# Changing a minibinder against a Marinobacter SCO1/SenC-like protein

The target is the electron transport SCO1/SenC-like protein from Marinobacter.

Target sequence: MMPSLLNNSGFYGMAIDEPGENLTGYQPPQNGLSVIFFGYRQCGTVCPVQLVNLMELSQLLDGAEVEFLFVTLDPENDTPEVLGQTMESLGKAFRFYRPETHRAAQKLASTYNDFAVKQRSSEDDLIAHSAHLHVVTGEFRRRLVYTTPDLNLKLVEQDLRRLLKDKNSESSI

Starting binder: MTLMEQIRAAEKEFRKVKVSKSTMDMFENMMDHLEPDDDFLMRIIIVFLKRITRKMRAEEAAAQ

In silico complex, binder last:
Amino acid sequence: MMPSLLNNSGFYGMAIDEPGENLTGYQPPQNGLSVIFFGYRQCGTVCPVQLVNLMELSQLLDGAEVEFLFVTLDPENDTPEVLGQTMESLGKAFRFYRPETHRAAQKLASTYNDFAVKQRSSEDDLIAHSAHLHVVTGEFRRRLVYTTPDLNLKLVEQDLRRLLKDKNSESSI
Amino acid sequence: MTLMEQIRAAEKEFRKVKVSKSTMDMFENMMDHLEPDDDFLMRIIIVFLKRITRKMRAEEAAAQ
């Protein structure tokens, strides 16, 4: 059965309501949100644009229960040390998730309907092209998707603050 | 000092410079043609610089 979509939601982003894939070793804020981004450090121009969006969004949401999770698609080249240093540079609300292999990373991204067109095992030009933002609750329910880096960040902030107020998004099923 | 703090400081200094429209056009064109390098944070900084430049041009246009 397909999870319900919010048909006339009033959200700026694409509103959905679906179970998401759990990430072993990562827990979103219990009463908050996690904004998940699949990318890698050697990604061309699209990943940096979305990361700038997240950095600006993190300032708008300072003090809110929102984390920003960078999930690497290239764990072989994105080591934990490098990822940790990168997240520190981006801001205090940034975390990373490193799947064991790039194949595991591809599979995880595809469960979020991201990077479904990846064709190479070590180079991911198509993945950079898809760079979506995924908003999940503390129970890993997927609530919003932003499918373009050309975003109005004030409207994104409004979306996320609306979700934070709702907390239970109707009946958390 | 976080990257955002560094960028904000750089923006403040950048805004002190009064340049002609043609010089600003040249800056914007140069930034649009910068090649990616291996420095991931430098790519992020370039995106910020492009946004700052566009914002300044929009502010200048609105002031006319």

Every structure and effect described here is a computational prediction, with no binding measured.

## Design 1: Leu3Gln, Asp38Gln and Phe40Gln

In the starting binder, our first reference, Leu3 on helix 1 touches target Met55 and Ser89, loop residue Asp38 grazes target Arg41, and Phe40 on helix 3 rests against target Arg41, Leu51 and Thr86. Swap in glutamine at all three and predicted binding ends up weaker. The binder has no reliable placement, plausibly because two hydrophobic contacts turn polar.

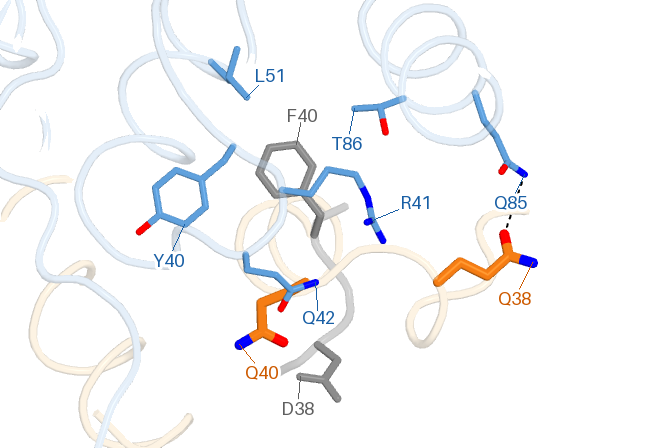
Phe40Gln and Asp38Gln, with old side chains gray, new ones orange, and target residues, including Arg41, Leu51 and Thr86, blue. In every panel, a dashed line is a polar contact in that particular model; the discussion ignores those that don't recur across predictions.

## Design 2: Val47Met

Binder Val47, on helix 3, sits against target Pro48, Val49 and Val52. Applied here, methionine is predicted to be detrimental to binding. The docking becomes uncertain, suggesting that this nonpolar patch suits a compact side chain better than a long, flexible one.

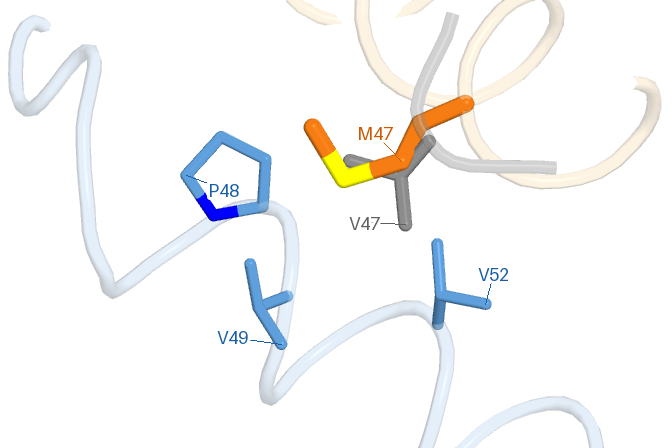
Val47Met beside target Pro48, Val49 and Val52.

## Design 3: Phe40Thr

Threonine replaces the binder ring that touches target Arg41, Leu51 and Thr86. In predicted binding, the advantage goes to the reference by a wide margin. No dependable complex emerges; threonine is probably too small and polar to cover the same surface.

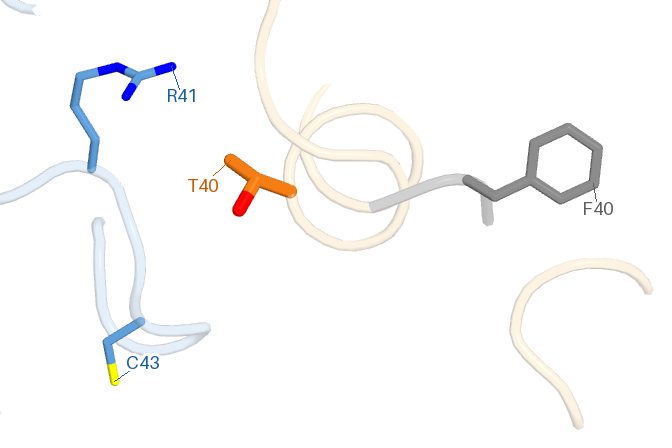
Phe40Thr near target Arg41 and Cys43, with the old binder overlaid on the new pose.

## Design 4: Arg8Lys, Ile44Glu and Val47Ala

Binder Arg8 hydrogen-bonds to target Gln59, while binder Ile44 and Val47 together cover target Pro48, Val49, Leu51, Val52 and Met55. Carrying these changes, the modelled complex appears far less stable than the reference. Its geometry is unresolved. Burying glutamate's charge among nonpolar residues is a likely cost, though the other changes may contribute.

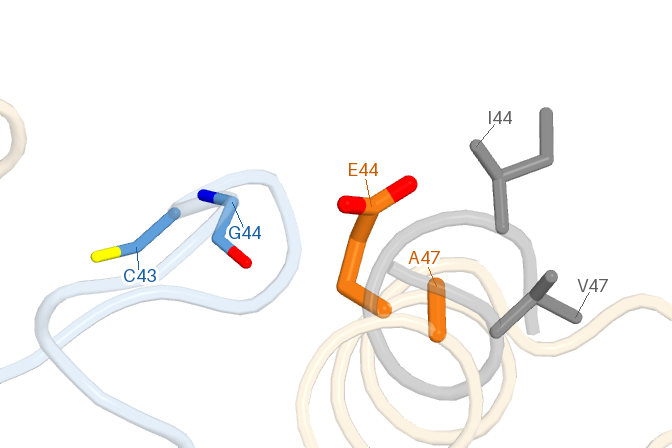
Ile44Glu and Val47Ala near target Cys43 and Gly44, with the old binder overlaid on the new pose.

## Design 5: Phe40Gln, Ile44Trp and Phe48Val

Along binder helix 3, Phe40 and Ile44 share target Leu51, and binder Phe48 meets target Val52, Met55 and Glu56. There is reason to expect that these changes make binding weaker. The new contacts cannot be trusted, but reshaping successive helical turns probably spoils the fit.

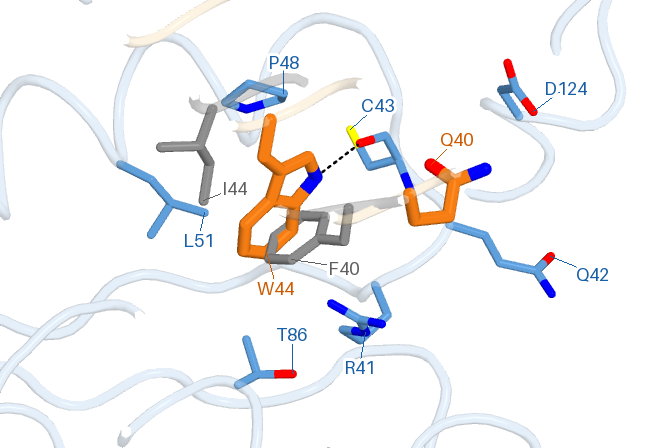
Ile44Trp and Phe40Gln with target residues including Arg41, Pro48, Leu51 and Thr86.

## Design 6: Phe40Gln

Now only binder Phe40 changes, giving up its ring against target Arg41, Leu51 and Thr86. With glutamine here, the binder is predicted to hold the target much more loosely. It finds no convincing position, again suggesting a need for hydrophobic bulk. The contacts do not explain why designs 1 and 5, which include this change, suffer less.

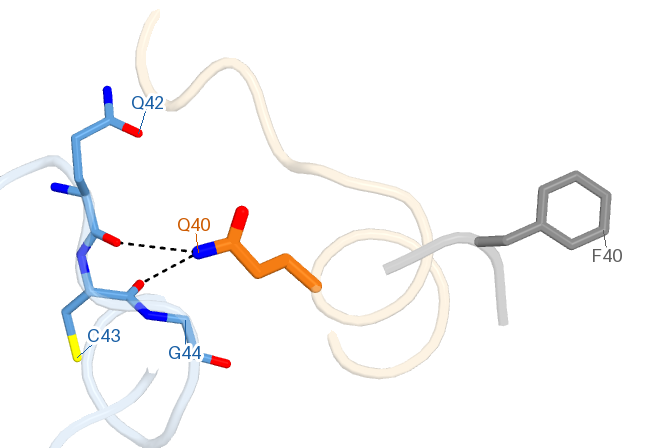
Phe40Gln near target Gln42, Cys43 and Gly44, with the old binder overlaid on the new pose.

## Design 7: Leu3Phe, Phe40His and Arg51Val

Binder Leu3 and Phe40 provide packing, while Arg51 on helix 3 touches target Val52, hydrogen-bonds to target Asn53 and forms a salt bridge with target Glu56. Swap in this trio and the result is a much weaker binder in the prediction. Its placement is doubtful. Losing the charge at 51 and making the ring at 40 more polar could both matter.

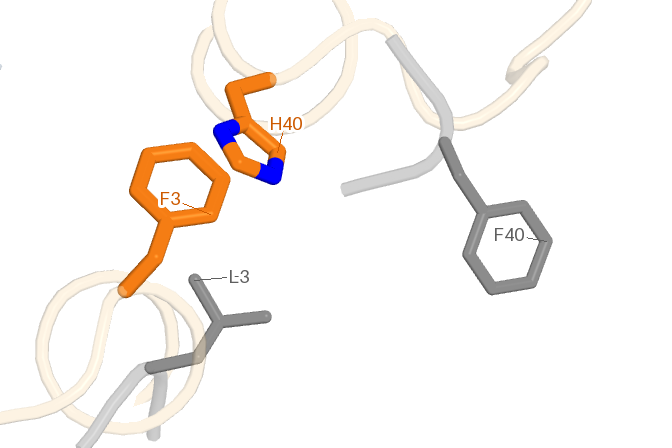
Phe40His and Leu3Phe, with the old binder overlaid on the new pose and no target residue near enough to draw.

## Design 8: Leu41Gly

Binder Leu41, on helix 3, leans on target Ser89. Removing its side chain is predicted to be roughly neutral for binding, and the reference stays. Glycine makes no lasting contact, but binder Met4 gains one with target Glu56, and binder Arg43 hydrogen-bonds to the backbone of target Gln42. These may offset the loss, or the leucine may contribute little.

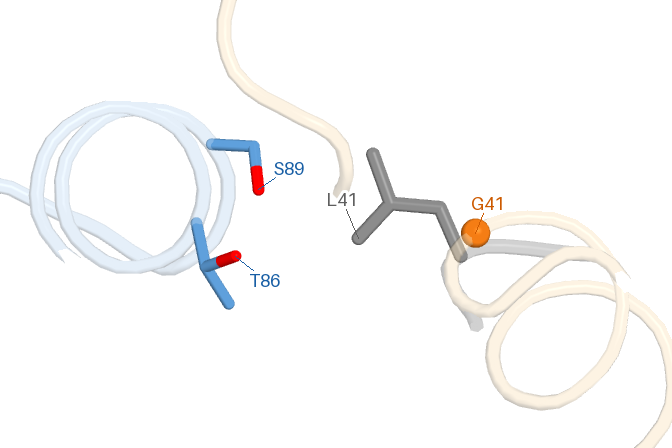
Leu41Gly beside target Thr86 and Ser89.

## Design 9: Asp39Lys

Binder Asp39, on helix 3, has no persistent contact with the target. Comparing predicted binding, the advantage goes to the lysine variant, which becomes the reference. Lys39 makes no stable contact either, but binder Asp37 gains a salt bridge to target Arg41, while binder Ile44 loses contact with target Pro48. The benefit seems indirect: reversing one charge in a run of aspartates may ease repulsion and reposition the neighbouring loop.

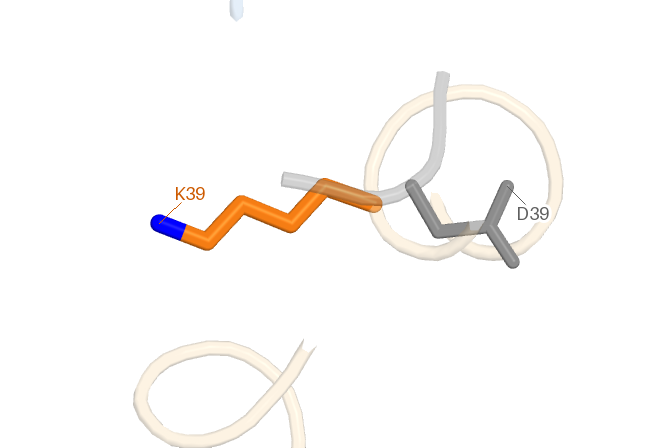
Asp39Lys, with no target residue near enough to draw.

## Design 10: Arg51Lys

With Asp39Lys carried forward, binder Arg51 still engages target Val52, Asn53 and Glu56. Carrying lysine instead, the computed complex appears less stable than the reference. The packing and salt bridge survive, but the hydrogen bond to target Asn53 disappears. In this pose, arginine's broader tip may be better at reaching both polar partners.

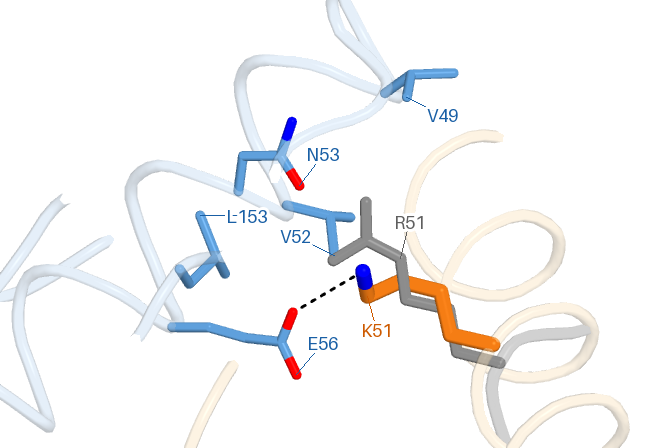
Arg51Lys with target residues including Val52, Asn53 and Glu56.

## Design 11: Phe40His, Phe48Arg and Arg51Lys

Binder Phe40 lies against target Leu51, while binder Phe48 and Arg51 both meet target Val52 and Glu56. We can expect these changes to make binding far weaker. No credible arrangement is found, perhaps because both hydrophobic rings give way to groups that are harder to remove from water.

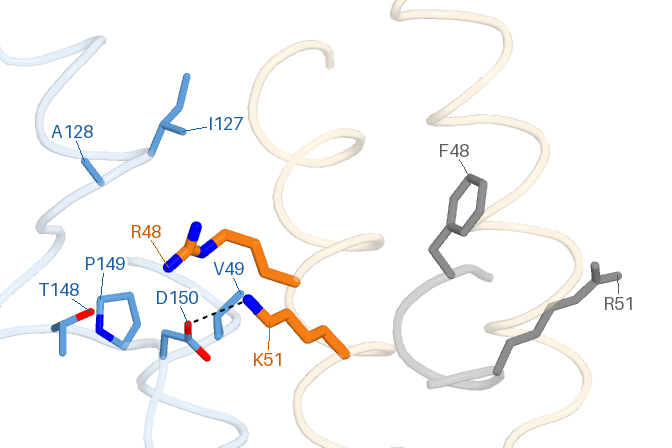
Arg51Lys and Phe48Arg near target residues including Val49, Ile127 and Asp150, with the old binder overlaid on the new pose.

## Design 12: Phe40Asn

A short amide replaces binder Phe40 beside target Arg41, Leu51 and Thr86. This binder is predicted to grip the target far more loosely. Its contacts are uncertain, and asparagine, like threonine and glutamine, probably cannot stand in for a broad nonpolar ring.

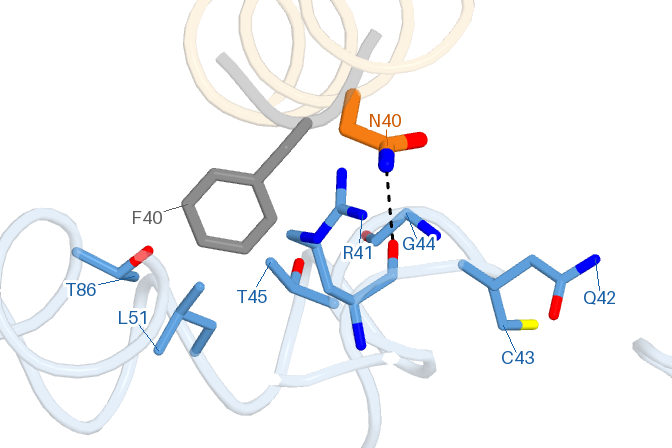
Phe40Asn with target residues including Arg41, Leu51 and Thr86.

## Design 13: Arg43Gln

In the reference, binder Arg43 on helix 3 lies across target Gly44 and Pro48. Swap in glutamine and modelled binding ends up weaker. Only the proline contact remains, suggesting that arginine's length helps it reach the target loop, although its charge may matter too.

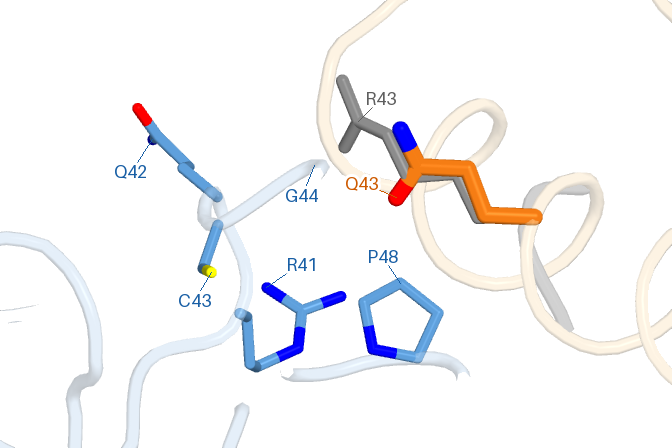
Arg43Gln with target residues including Gly44 and Pro48.

## Design 14: Glu35Lys, Arg51Lys and Ile52Thr

Neither binder Glu35, in a loop, nor Ile52, on helix 3, consistently touches the target; binder Arg51 bridges target Asn53 and Glu56. Applied together, the changes are predicted to be highly detrimental to binding. The docking is too uncertain to show why, though threonine's low helix propensity might unsettle helix 3.

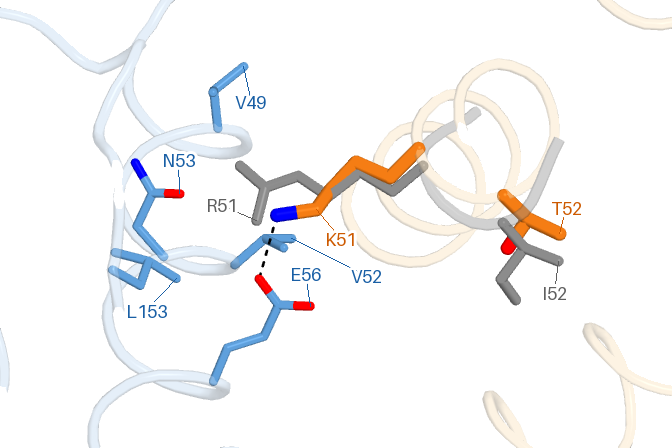
Arg51Lys and Ile52Thr with target residues including Val52, Asn53 and Glu56.

## Design 15: Phe40Gln, Phe48Trp and Arg51Tyr

Binder Phe40 and Phe48 cover target residues including Leu51, Val52 and Met55, and binder Arg51 pairs with target Glu56. Against this variant, the reference has a large predicted advantage in binding. No trustworthy pose results. The lost ring at 40, extra bulk at 48 and missing charge at 51 are all possible causes.

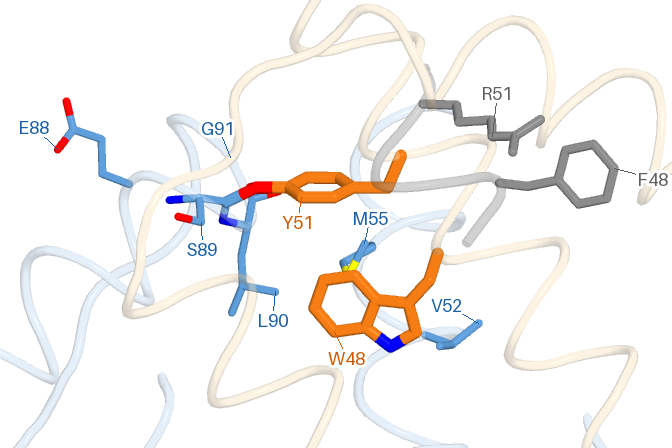
Arg51Tyr and Phe48Trp near target residues including Val52, Met55 and Ser89, with the old binder overlaid on the new pose.

## Design 16: Asp25Glu, Glu35Lys and Arg51Lys

Binder Asp25, on helix 2, and Glu35 lack regular target contacts, while binder Arg51 meets target Val52, Asn53 and Glu56. Carrying all three changes, the modelled complex appears far more stable, and this design becomes the reference.

The binder shifts on the target. Its Glu25 still makes no lasting contact and its Lys35 only brushes target Gln85, but its Lys51 reaches both target Asn53 and Glu56. On binder helix 1, Leu3 and Met4 leave target Met55, and the leucine also leaves target Ser89. Helix 2 takes over: binder Met26 settles against target Met55 and Gln59, and binder Ser22 hydrogen-bonds to that glutamine. The gain plausibly comes from this rearrangement, whose trigger the contacts do not reveal.

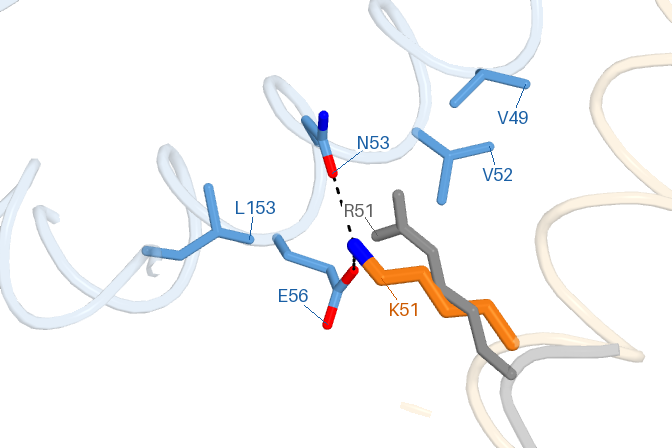
Arg51Lys beside target Val49, Val52, Asn53, Glu56 and Leu153.

## Design 17: Arg8Lys, Lys51Arg and Met56Arg

In the shifted reference, binder Arg8 and Met56 have no consistent target partners, and binder Lys51 holds target Asn53 and Glu56. There is reason to expect that these changes make binding much weaker.

The pose moves again: binder Leu3 and Met4 return to target Met55, binder Lys8 hydrogen-bonds to target Gln59, and binder Ser22 and Met26 let go. Binder Arg51 resumes its earlier contacts, while Arg56 finds no steady partner. Trading helix 2 back for helix 1 probably accounts for the loss.

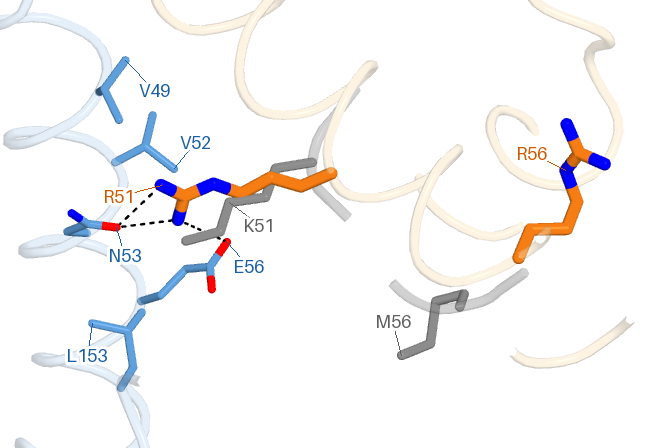
Lys51Arg and Met56Arg with target residues including Val52, Asn53 and Glu56.

## Design 18: Lys51Arg

Binder Lys51, the partner of target Asn53 and Glu56, now reverts alone. This binder is predicted to bind about as tightly as the reference, which stays. Arginine keeps both polar interactions and touches target Val52, while binder Ile44 gains contact with target Leu51.

Either positive residue seems adequate when it reaches both polar partners. This points to Asp25Glu, Glu35Lys or both for the gain in design 16, and implicates Arg8Lys, Met56Arg or both in the loss in design 17.

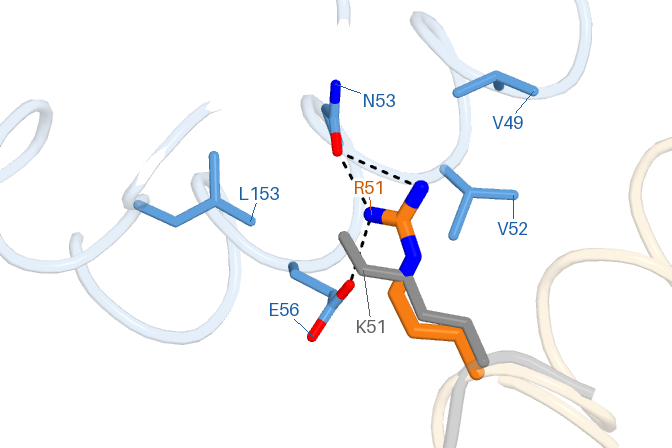
Lys51Arg with target residues including Val52, Asn53 and Glu56.

## Design 19: Ser22Tyr

Binder Ser22, on helix 2, hydrogen-bonds to target Gln59. Swap in tyrosine and predicted binding ends up much like that of the reference, so the change is not kept. The ring rests against target Gln59 and Asp62, and this packing may compensate for the lost hydrogen bond.

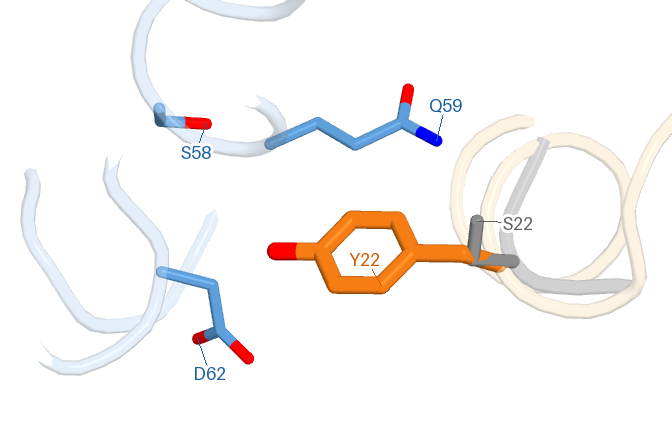
Ser22Tyr beside target Ser58, Gln59 and Asp62.

## The final design: Asp25Glu, Glu35Lys, Asp39Lys and Arg51Lys

Design 16 is the best overall. Its interface is modelled with confidence, and it is predicted to bind far better than the starting binder.

Final sequence: MTLMEQIRAAEKEFRKVKVSKSTMEMFENMMDHLKPDDKFLMRIIIVFLKKITRKMRAEEAAAQ

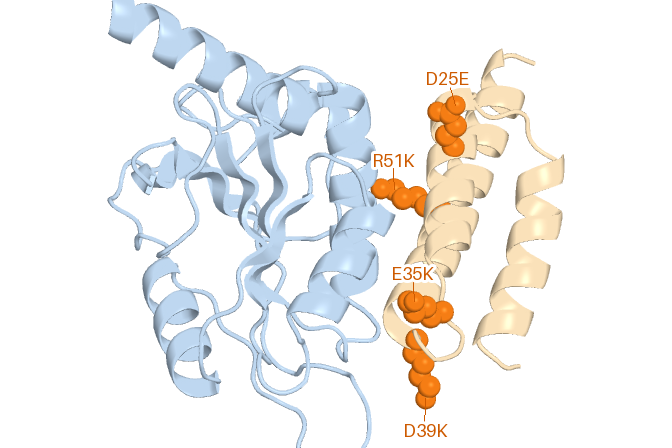
The final complex, with the target pale blue, the binder pale orange and side chains that differ from the start as orange spheres.

## What this target wants from a binder

The predictions favor a hydrophobic stripe on binder helix 3, formed by Phe40, Ile44, Val47 and Phe48, against target Pro48, Val49, Leu51, Val52 and Leu90. The evidence is strongest for a large nonpolar ring at 40, and compact valine is preferred to methionine at 47. Positions 44 and 48 change only alongside others, so their preferences are less certain.

Beside this stripe, the predictions favor a long arginine at binder position 43, reaching target Gly44, and a positive side chain at 51 that engages both target Asn53 and Glu56. The final model also pairs binder Asp38 with target Arg41, and binder Lys55 with target Glu56.

The favored pose brings in binder helix 2, with Met26 and Met30 on target Met55, and binder Asn29 and His33 at target Glu88 and Ser89. Changes with little direct contact also appear to help: Asp39Lys, and at least one of Asp25Glu and Glu35Lys. The binder tolerates tyrosine at 22 and, in the starting pose, glycine at 41.

The predictions argue against smaller polar residues at binder position 40, methionine at 47 and glutamine at 43. More tentatively, they argue against placing charges within the hydrophobic stripe or removing the positive charge at 51.